Designing a minibinder against a DUF2846 domain-containing protein

The target is a DUF2846 domain-containing protein from Gammaproteobacteria.

Target sequence: MKKIILSLVSFGLAACGMTTLQHYPGPAKTNNEVAILSMWLDNPDYKGDFYPADLKVSSHSINGELLQSNEQIAVLPGEYSFKVKCDYKGAVKYHTYQIRAEAGKNYAVLVYAKENECQFQKLNLLINNERFEEL

Starting binder sequence: SPLLSKIFNLQSFEQIDEVLDELAKMAKDMKKFGVSKKELKKMMLMLRYNLNTQLYFMQQSGKASPEDMEKMKQFIKQLHDLMKAAQ

Here is the predicted structure of the unmutated complex.
């Protein structure tokens, strides 16, 4: 699994730096054959400051396999324990999402700092954006 | 919604600028564009998540120029002002 070369599909990255990690063996599959697990961030306390350097997030592991990656993760359809790490001002928290991944869907999780604590929220998004779940 | 699809698939600063312009037009005349206040707030919120995420990864990658970092911050400020005005 960890032999996979970085960058199968660049998700919103021409100017921005986000890439996709292939987390399944074999040649790259189409967007209709895989699911995307991703971390999204928010800054609900925005007051003209941008995301503070004190907030560090990562995709920690999938099904216990360490990734420690900032990338979106392409997986085959299946059941996943998606663990994320949030470090805000040295206070580290983990959260594990249970995701039944279906082909063609994007499973975004939302991570942010509020009131000096890491917060975790699940967003259900579709790659073709035909439906969004409310927060 | 075609705009929500654009927000999910943002790949360039030009696309961000286009989405912000479209949201601003909708905020000025929701009836003309057939959008509810709830739908407009949802689209603005999704854009906020995307831009904050992109800024974070640009910072972490170290590949973004100071000019690109500043441009993303300007987009986030522009969205913040739009959301405030649309309340």
């Amino acid at each position: 699994m960890k032999k996979i070369i970085l960058s199968l599909v660049s998700f919103g990255l021409a100017a921005c730096g986000m890439t996709t990690l292939q987390h399944y063996p074999g040649p790259a599959k189409t967007n209709n054959e895989v699911a995307i697990l991703s971390m999204w961030l928010d800054n609900p306390d925005y007051k003209g400051d941008f995301y503070p350097a004190d907030l560090k997030v990562s995709s920690h592991s999938i099904n216990g396999e360490l990734l420690q990656s900032n990338e979106q993760i392409a997986v085959l359809p299946g059941e996943y324990s998606f663990k994320v790490k949030c470090d805000y001002k040295g206070a580290v928290k983990y959260h594990t999402y249970q995701i039944r991944a279906e082909a063609g869907k994007n499973y975004a999780v939302l991570v942010y700092a509020k009131e000096n604590e890491c917060q975790f929220q699940k967003l259900n998004l579709l790659i073709n954006n035909e439906r969004f779940e409310e927060l | 919604s075609p705009l929500l699809s654009k927000i999910f698939n943002l790949q360039s600063f030009e696309q961000i600028d286009e989405v912000l312009d479209e949201l601003a037009k909708m905020a000025k005349d929701m009836k003309k564009f057939g959008v509810s206040k709830k739908e407009l707030k949802k689209m603005m919120l999704m854009l906020r998540y995307n831009l904050n995420t992109q800024l974070y990864f640009m910072q972490q990658s170290g590949k973004a120029s100071p000019e690109d970092m500043e441009k993303m911050k300007q987009f986030i400020k522009q969205l913040h002002d739009l959301m405030k005005a649309a309340q």

All structures and binding outcomes here are computer predictions, not measurements.

Round 1. Tyr56Arg+Phe57Leu replaces neighbouring aromatics in binder helix 3. Tyr56 packs against target Leu41 and Val57 and hydrogen-bonds to the Val57 backbone, while Phe57 touches target Met18 and Asn70. The modelled interface deteriorates, and no reliable pose emerges. Arginine probably suits this hydrophobic strand surface poorly, and leucine covers less area than phenylalanine, but their effects cannot be separated.

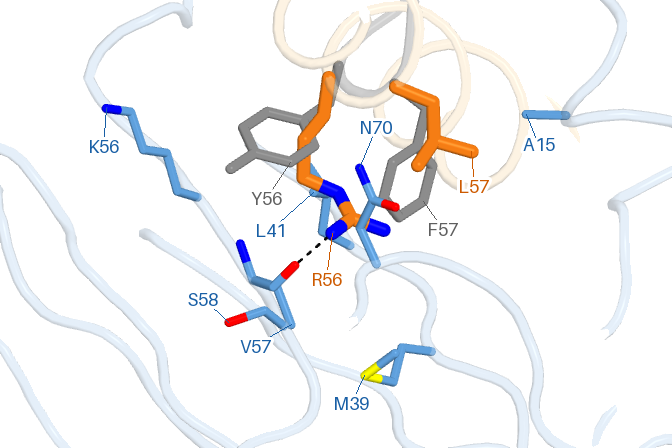
Tyr56Arg+Phe57Leu near target Leu41, Val57 and Asn70, with old side chains gray, new ones orange and target residues blue. In every panel, a dashed line is a polar contact in that particular model; the discussion ignores those that don't recur across predictions.

Round 2. Arg48Met+Phe57Trp again alters helix 3, where Arg48 forms a salt bridge with target Asp42 and Phe57 lies against target Met18 and Asn70. The pair is predicted to impair binding severely, leaving the pose uncertain. Methionine cannot make the salt bridge, and tryptophan may be too bulky for its site.

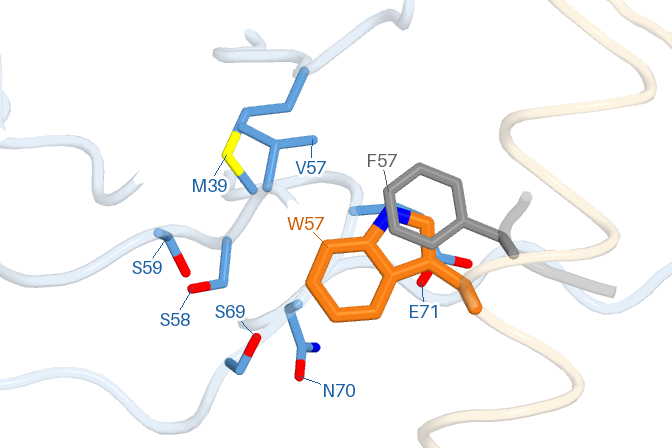
Phe57Trp beside target Met39, Asn70 and Glu71.

Round 3. Leu4Glu+Thr53Asn spans helices 1 and 3. Leu4 only grazes target Phe132, whereas Thr53 packs against target Trp40 and Leu41 and hydrogen-bonds to the Leu41 backbone. The modelled interface deteriorates sharply, with no dependable pose. Asparagine lacks threonine's methyl group and places its polar atoms differently, a plausible cause, though the added charge at position 4 may contribute.

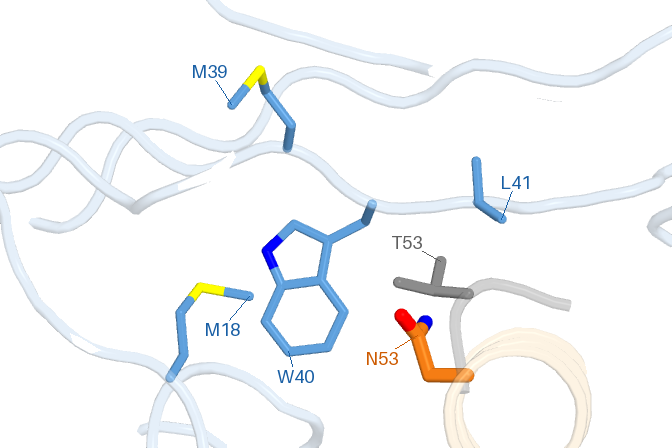
Thr53Asn beside target Met18, Trp40 and Leu41.

Round 4. In Met46Lys+Met72Tyr, Met46 of helix 3 rests on target Leu125 and Phe132, while Met72 of helix 4 has no stable target contact. These replacements are predicted to impair binding, and the binder cannot be placed confidently. Pressing a charged lysine against a hydrophobic patch is the likelier problem, although Tyr72 is not tested alone.

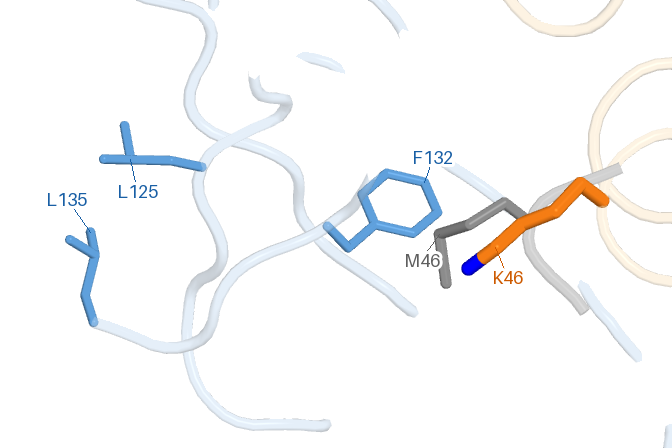
Met46Lys near target Leu125, Phe132 and Leu135.

Round 5. Lys77Gln changes a helix 4 residue that brushes target Tyr46. Predicted binding is essentially unchanged, so the starting design remains the running best. Gln77 packs against Tyr46 and hydrogen-bonds to it, but the pose shifts, separating binder Phe8 from target Asn106 and binder Tyr49 from target Leu135. The gains and losses may cancel.

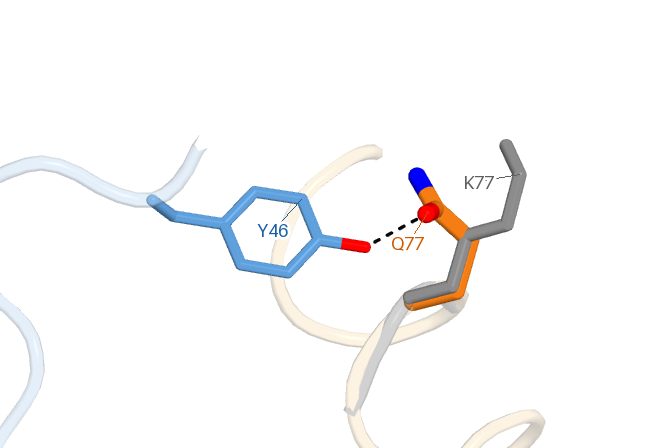
Lys77Gln beside target Tyr46.

Round 6. Phe13Tyr adds a hydroxyl to a helix 2 ring that packs against target Ala15. The modelled interface improves, and this variant becomes the running best. Tyr13 has no steady target contact, and in the shifted pose binder Tyr49 and Thr53 lose packing against target Leu135 and Leu41, respectively. The contacts do not explain the gain.

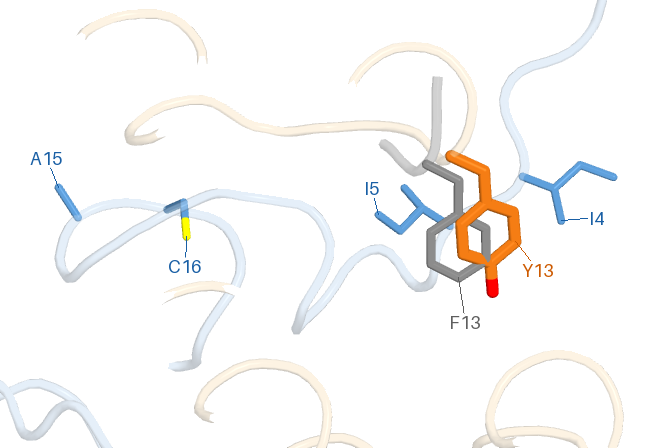
Phe13Tyr near target Ala15 and Cys16.

Round 7. Phe8Ile+Leu55Met exchanges two hydrophobic residues. Phe8 in helix 1 touches target Trp40, Leu125 and Ile127, and Leu55 in helix 3 touches target Phe50. Together they are predicted to improve binding, and both join the running best. Ile8 only skims target Trp40, Leu125 and Asn129, Met55 keeps the Phe50 contact, and a shift brings binder Asn50 onto target Trp40. Flexible methionine or a smaller residue at position 8 may let helix 3 settle better.

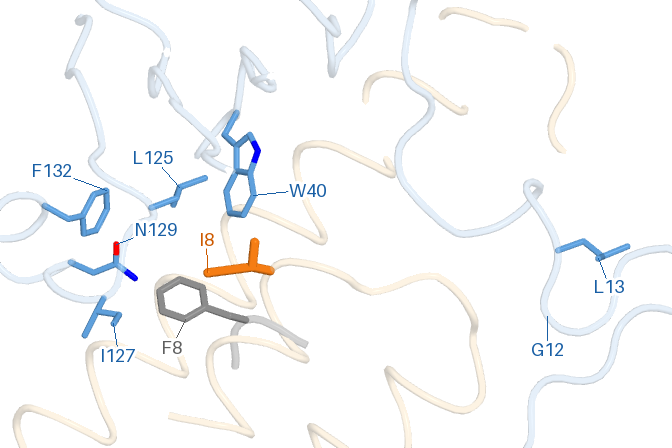
Phe8Ile near target Trp40, Leu125, Ile127 and Asn129.

Round 8. Met46Gln+Asn50Arg changes adjacent turns of helix 3, where Met46 now packs against target Trp40 and Leu125, and Asn50 against Trp40. The result is a large deterioration of the modelled interface. Gln46 makes only glancing contacts, while Arg50 lies against target Met18 and Trp40. As the pose moves, binder Asn52 gains a hydrogen bond to target Asp42, and binder Ile76 leaves target Tyr46. As in round 4, a polar residue at position 46 may forfeit hydrophobic packing, though arginine could share the blame.

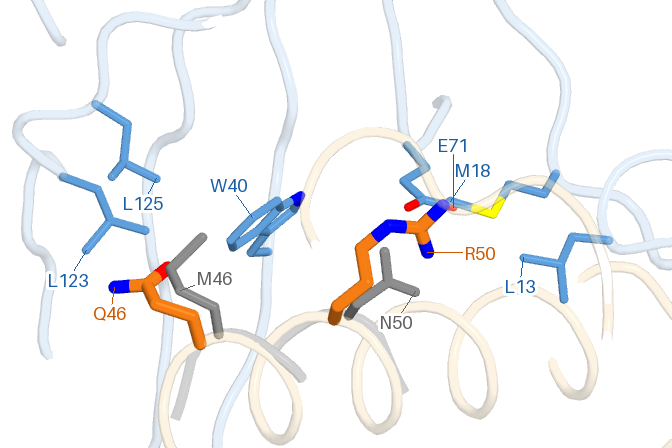
Met46Gln+Asn50Arg near target Met18, Trp40, Leu123 and Leu125.

Round 9. Asn50Tyr puts an aromatic ring where the binder's asparagine meets target Trp40. The modelled interface holds level, and the running best keeps Asn50. Tyr50 also packs against Trp40 in a shifted pose, suggesting that there is room for a ring but little to gain from it.

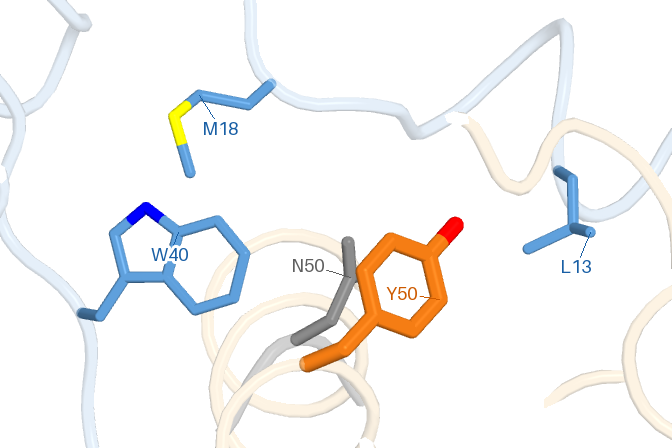
Asn50Tyr near target Leu13, Met18 and Trp40.

Round 10. Asp17Glu+Phe75Gln alters residues in helices 2 and 4, neither in steady contact with the target. The combination is predicted to impair binding. The new side chains make no steady contact either, although the pose shifts and binder Asn52 gains a hydrogen bond to target Asp42. Contacts do not account for the loss, but removing Phe75 might loosen the binder's own helical packing.

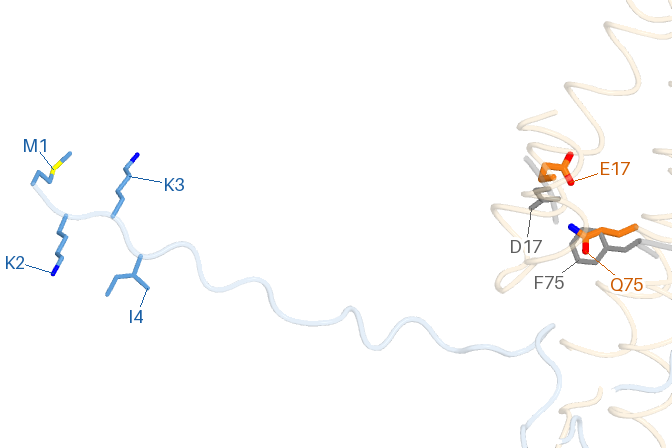
Asp17Glu+Phe75Gln, shown with target Met1, Lys2, Lys3 and Ile4.

Round 11. Tyr49His+Lys73Val shortens two interface side chains. Tyr49 in helix 3 spans target Trp40, Asp42, Leu110 and Leu123, and Lys73 in helix 4 lies against target Phe50. The modelled interface deteriorates markedly. The pose shifts, and His49 gains a hydrogen bond to Asp42 but no longer reaches Leu123, while Val73 still touches Phe50. The new bond probably cannot repay the reduced hydrophobic coverage from one or both replacements.

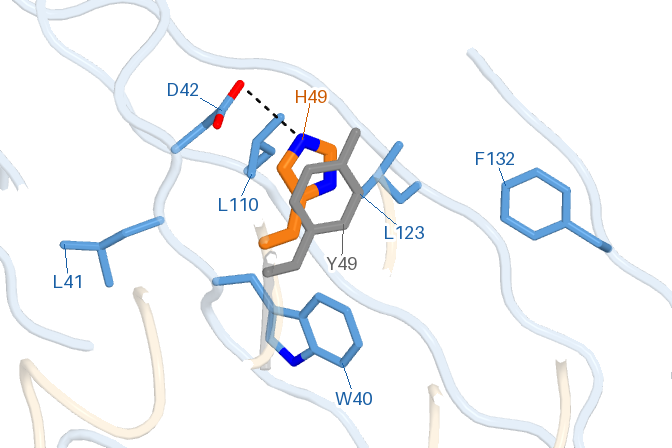
Tyr49His among target Trp40, Asp42, Leu110 and Leu123.

Round 12. Tyr13Leu+Leu20Ile lies within helix 2. In the running best, Tyr13 has come to rest on target Cys16, while Leu20 has no steady target contact. Predicted binding stays about the same, and neither replacement is kept. The pose shifts and both new residues lack stable target contacts, so packing on Cys16 appears dispensable.

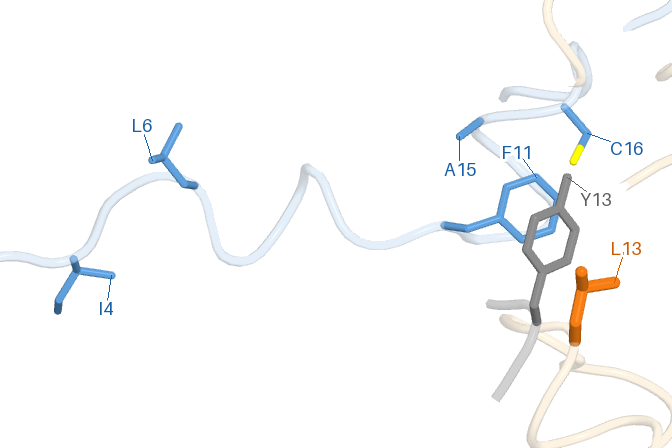
Tyr13Leu near target Ala15 and Cys16.

Round 13. Ile8Leu+His80Tyr involves helices 1 and 4. Ile8 lightly touches target Trp40, Leu125 and Asn129, and His80 packs against target Tyr46. The modelled interface improves, making this the running best. Leu8 packs against Trp40, while Tyr80 retains the Tyr46 contact and hydrogen-bonds to the backbone of target Asn43. Leucine's shape and tyrosine's longer reach could each help, but neither is tested alone.

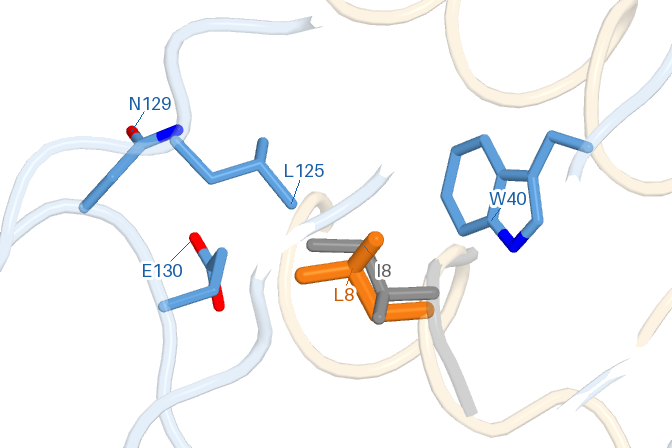
Ile8Leu near target Trp40, Leu125 and Asn129.

Round 14. Leu10Pro+Asn52Gln changes a binder loop residue that grazes target Gly17 and Met18, and a helix 3 residue that packs against target Asp42. The pair is predicted to impair binding greatly. Pro10 just brushes target Leu13, Gln52 trades Asp42 for target Tyr51, and binder Met58 gains contact with target Cys16. Proline may distort the loop, or the longer glutamine may fit poorly beside Asp42.

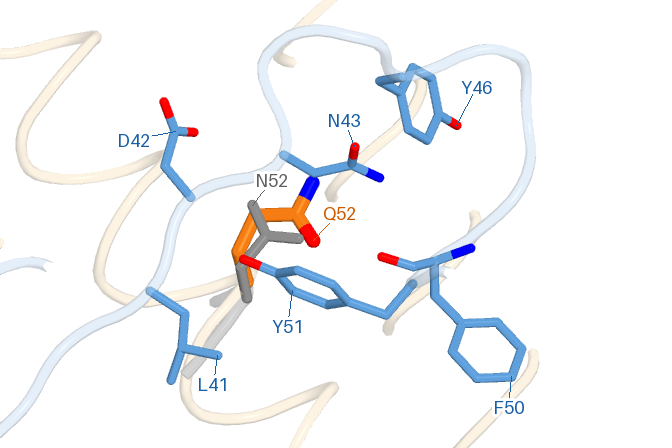
Asn52Gln near target Asp42, Phe50 and Tyr51.

Round 15. In Leu4Lys+Thr53Met, Leu4 currently rests on target Glu130, while Thr53 packs against target Met18 and Trp40 and hydrogen-bonds to the Leu41 backbone. The modelled interface deteriorates badly, and no trustworthy pose remains. Methionine is larger than threonine and has no hydroxyl. Together with round 3, this suggests a tight site at position 53, though both rounds also put a charge at position 4.

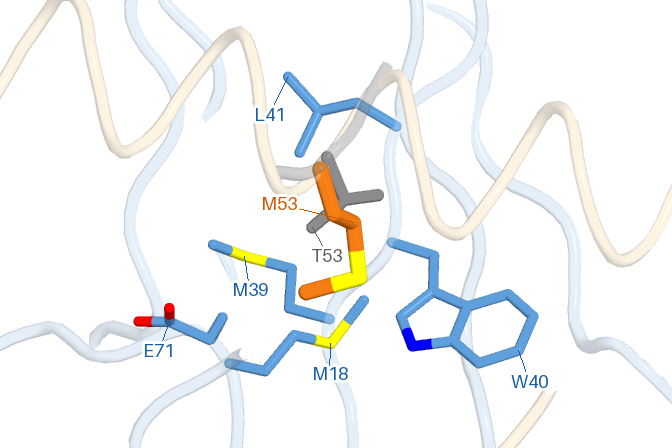
Thr53Met, overlaid on the earlier design's pose, near target Met18, Trp40 and Leu41.

Round 16. Leu4Phe+Leu8Phe enlarges two helix 1 residues that touch target Glu130 and Trp40, respectively. The modelled interface shows no real change, and the running best keeps both leucines. Phe4 lies on target Phe132, and Phe8 contacts target Trp40, Asn106 and Leu126. This edge seems to accept larger hydrophobic groups without rewarding them.

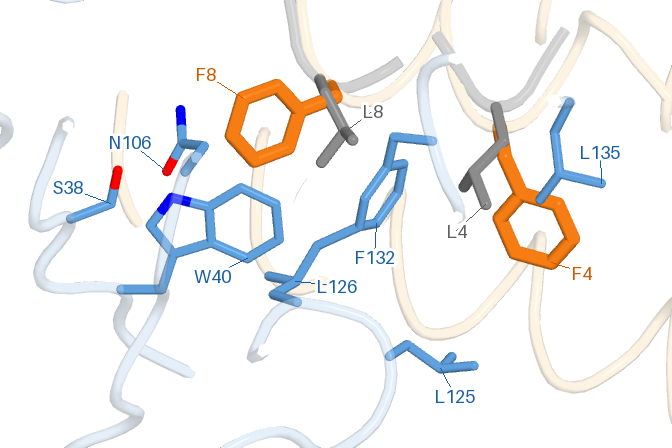
Leu4Phe+Leu8Phe near target Trp40, Asn106, Leu126 and Phe132.

The best design overall comes from round 13. It carries Phe8Leu+Phe13Tyr+Leu55Met+His80Tyr relative to the start, and its confidently modelled interface is predicted to bind far better.

Final binder sequence: SPLLSKILNLQSYEQIDEVLDELAKMAKDMKKFGVSKKELKKMMLMLRYNLNTQMYFMQQSGKASPEDMEKMKQFIKQLYDLMKAAQ

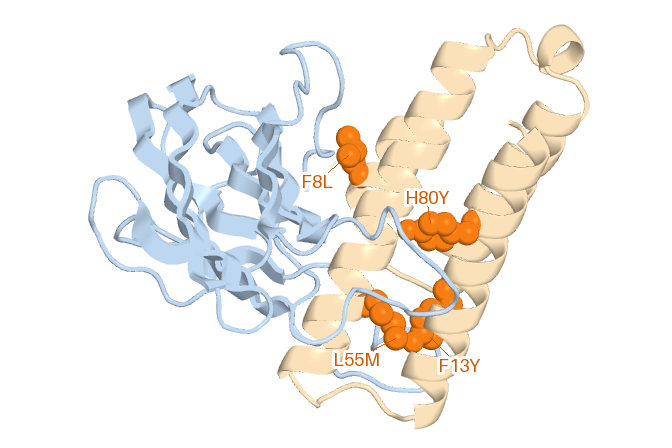
The final complex, with the target pale blue, the binder pale orange and side chains that differ from the start as orange spheres.

The predictions favor an interface carried by binder helix 3, although paired replacements make most single-position lessons tentative. The hydrophobic patch around target Trp40, Leu110, Leu123 and Leu125 suits nonpolar Met46 and aromatic Tyr49. Small Thr53 and long Tyr56 combine packing with hydrogen bonds to the target backbone at Leu41 and Val57. Phe57 supplies a ring beside target Asn70, while Arg48 offers a positive charge and Asn52 a short amide to target Asp42.

Around this core, the predictions favor a hydrophobic residue at binder position 8 against target Trp40, Met55 against target Phe50 and Tyr51, and Tyr80 reaching target Asn43 and Tyr46. Tyr13 helps for reasons that remain unclear. They disfavor designs that put polar side chains at position 46, replace Thr53 or Tyr56, shrink Tyr49, resize Phe57, remove the Arg48 salt bridge or insert proline at position 10. Extra bulk at positions 4, 8 and 50 brings no predicted benefit, and a new hydrogen bond is not enough by itself to improve the modelled interface.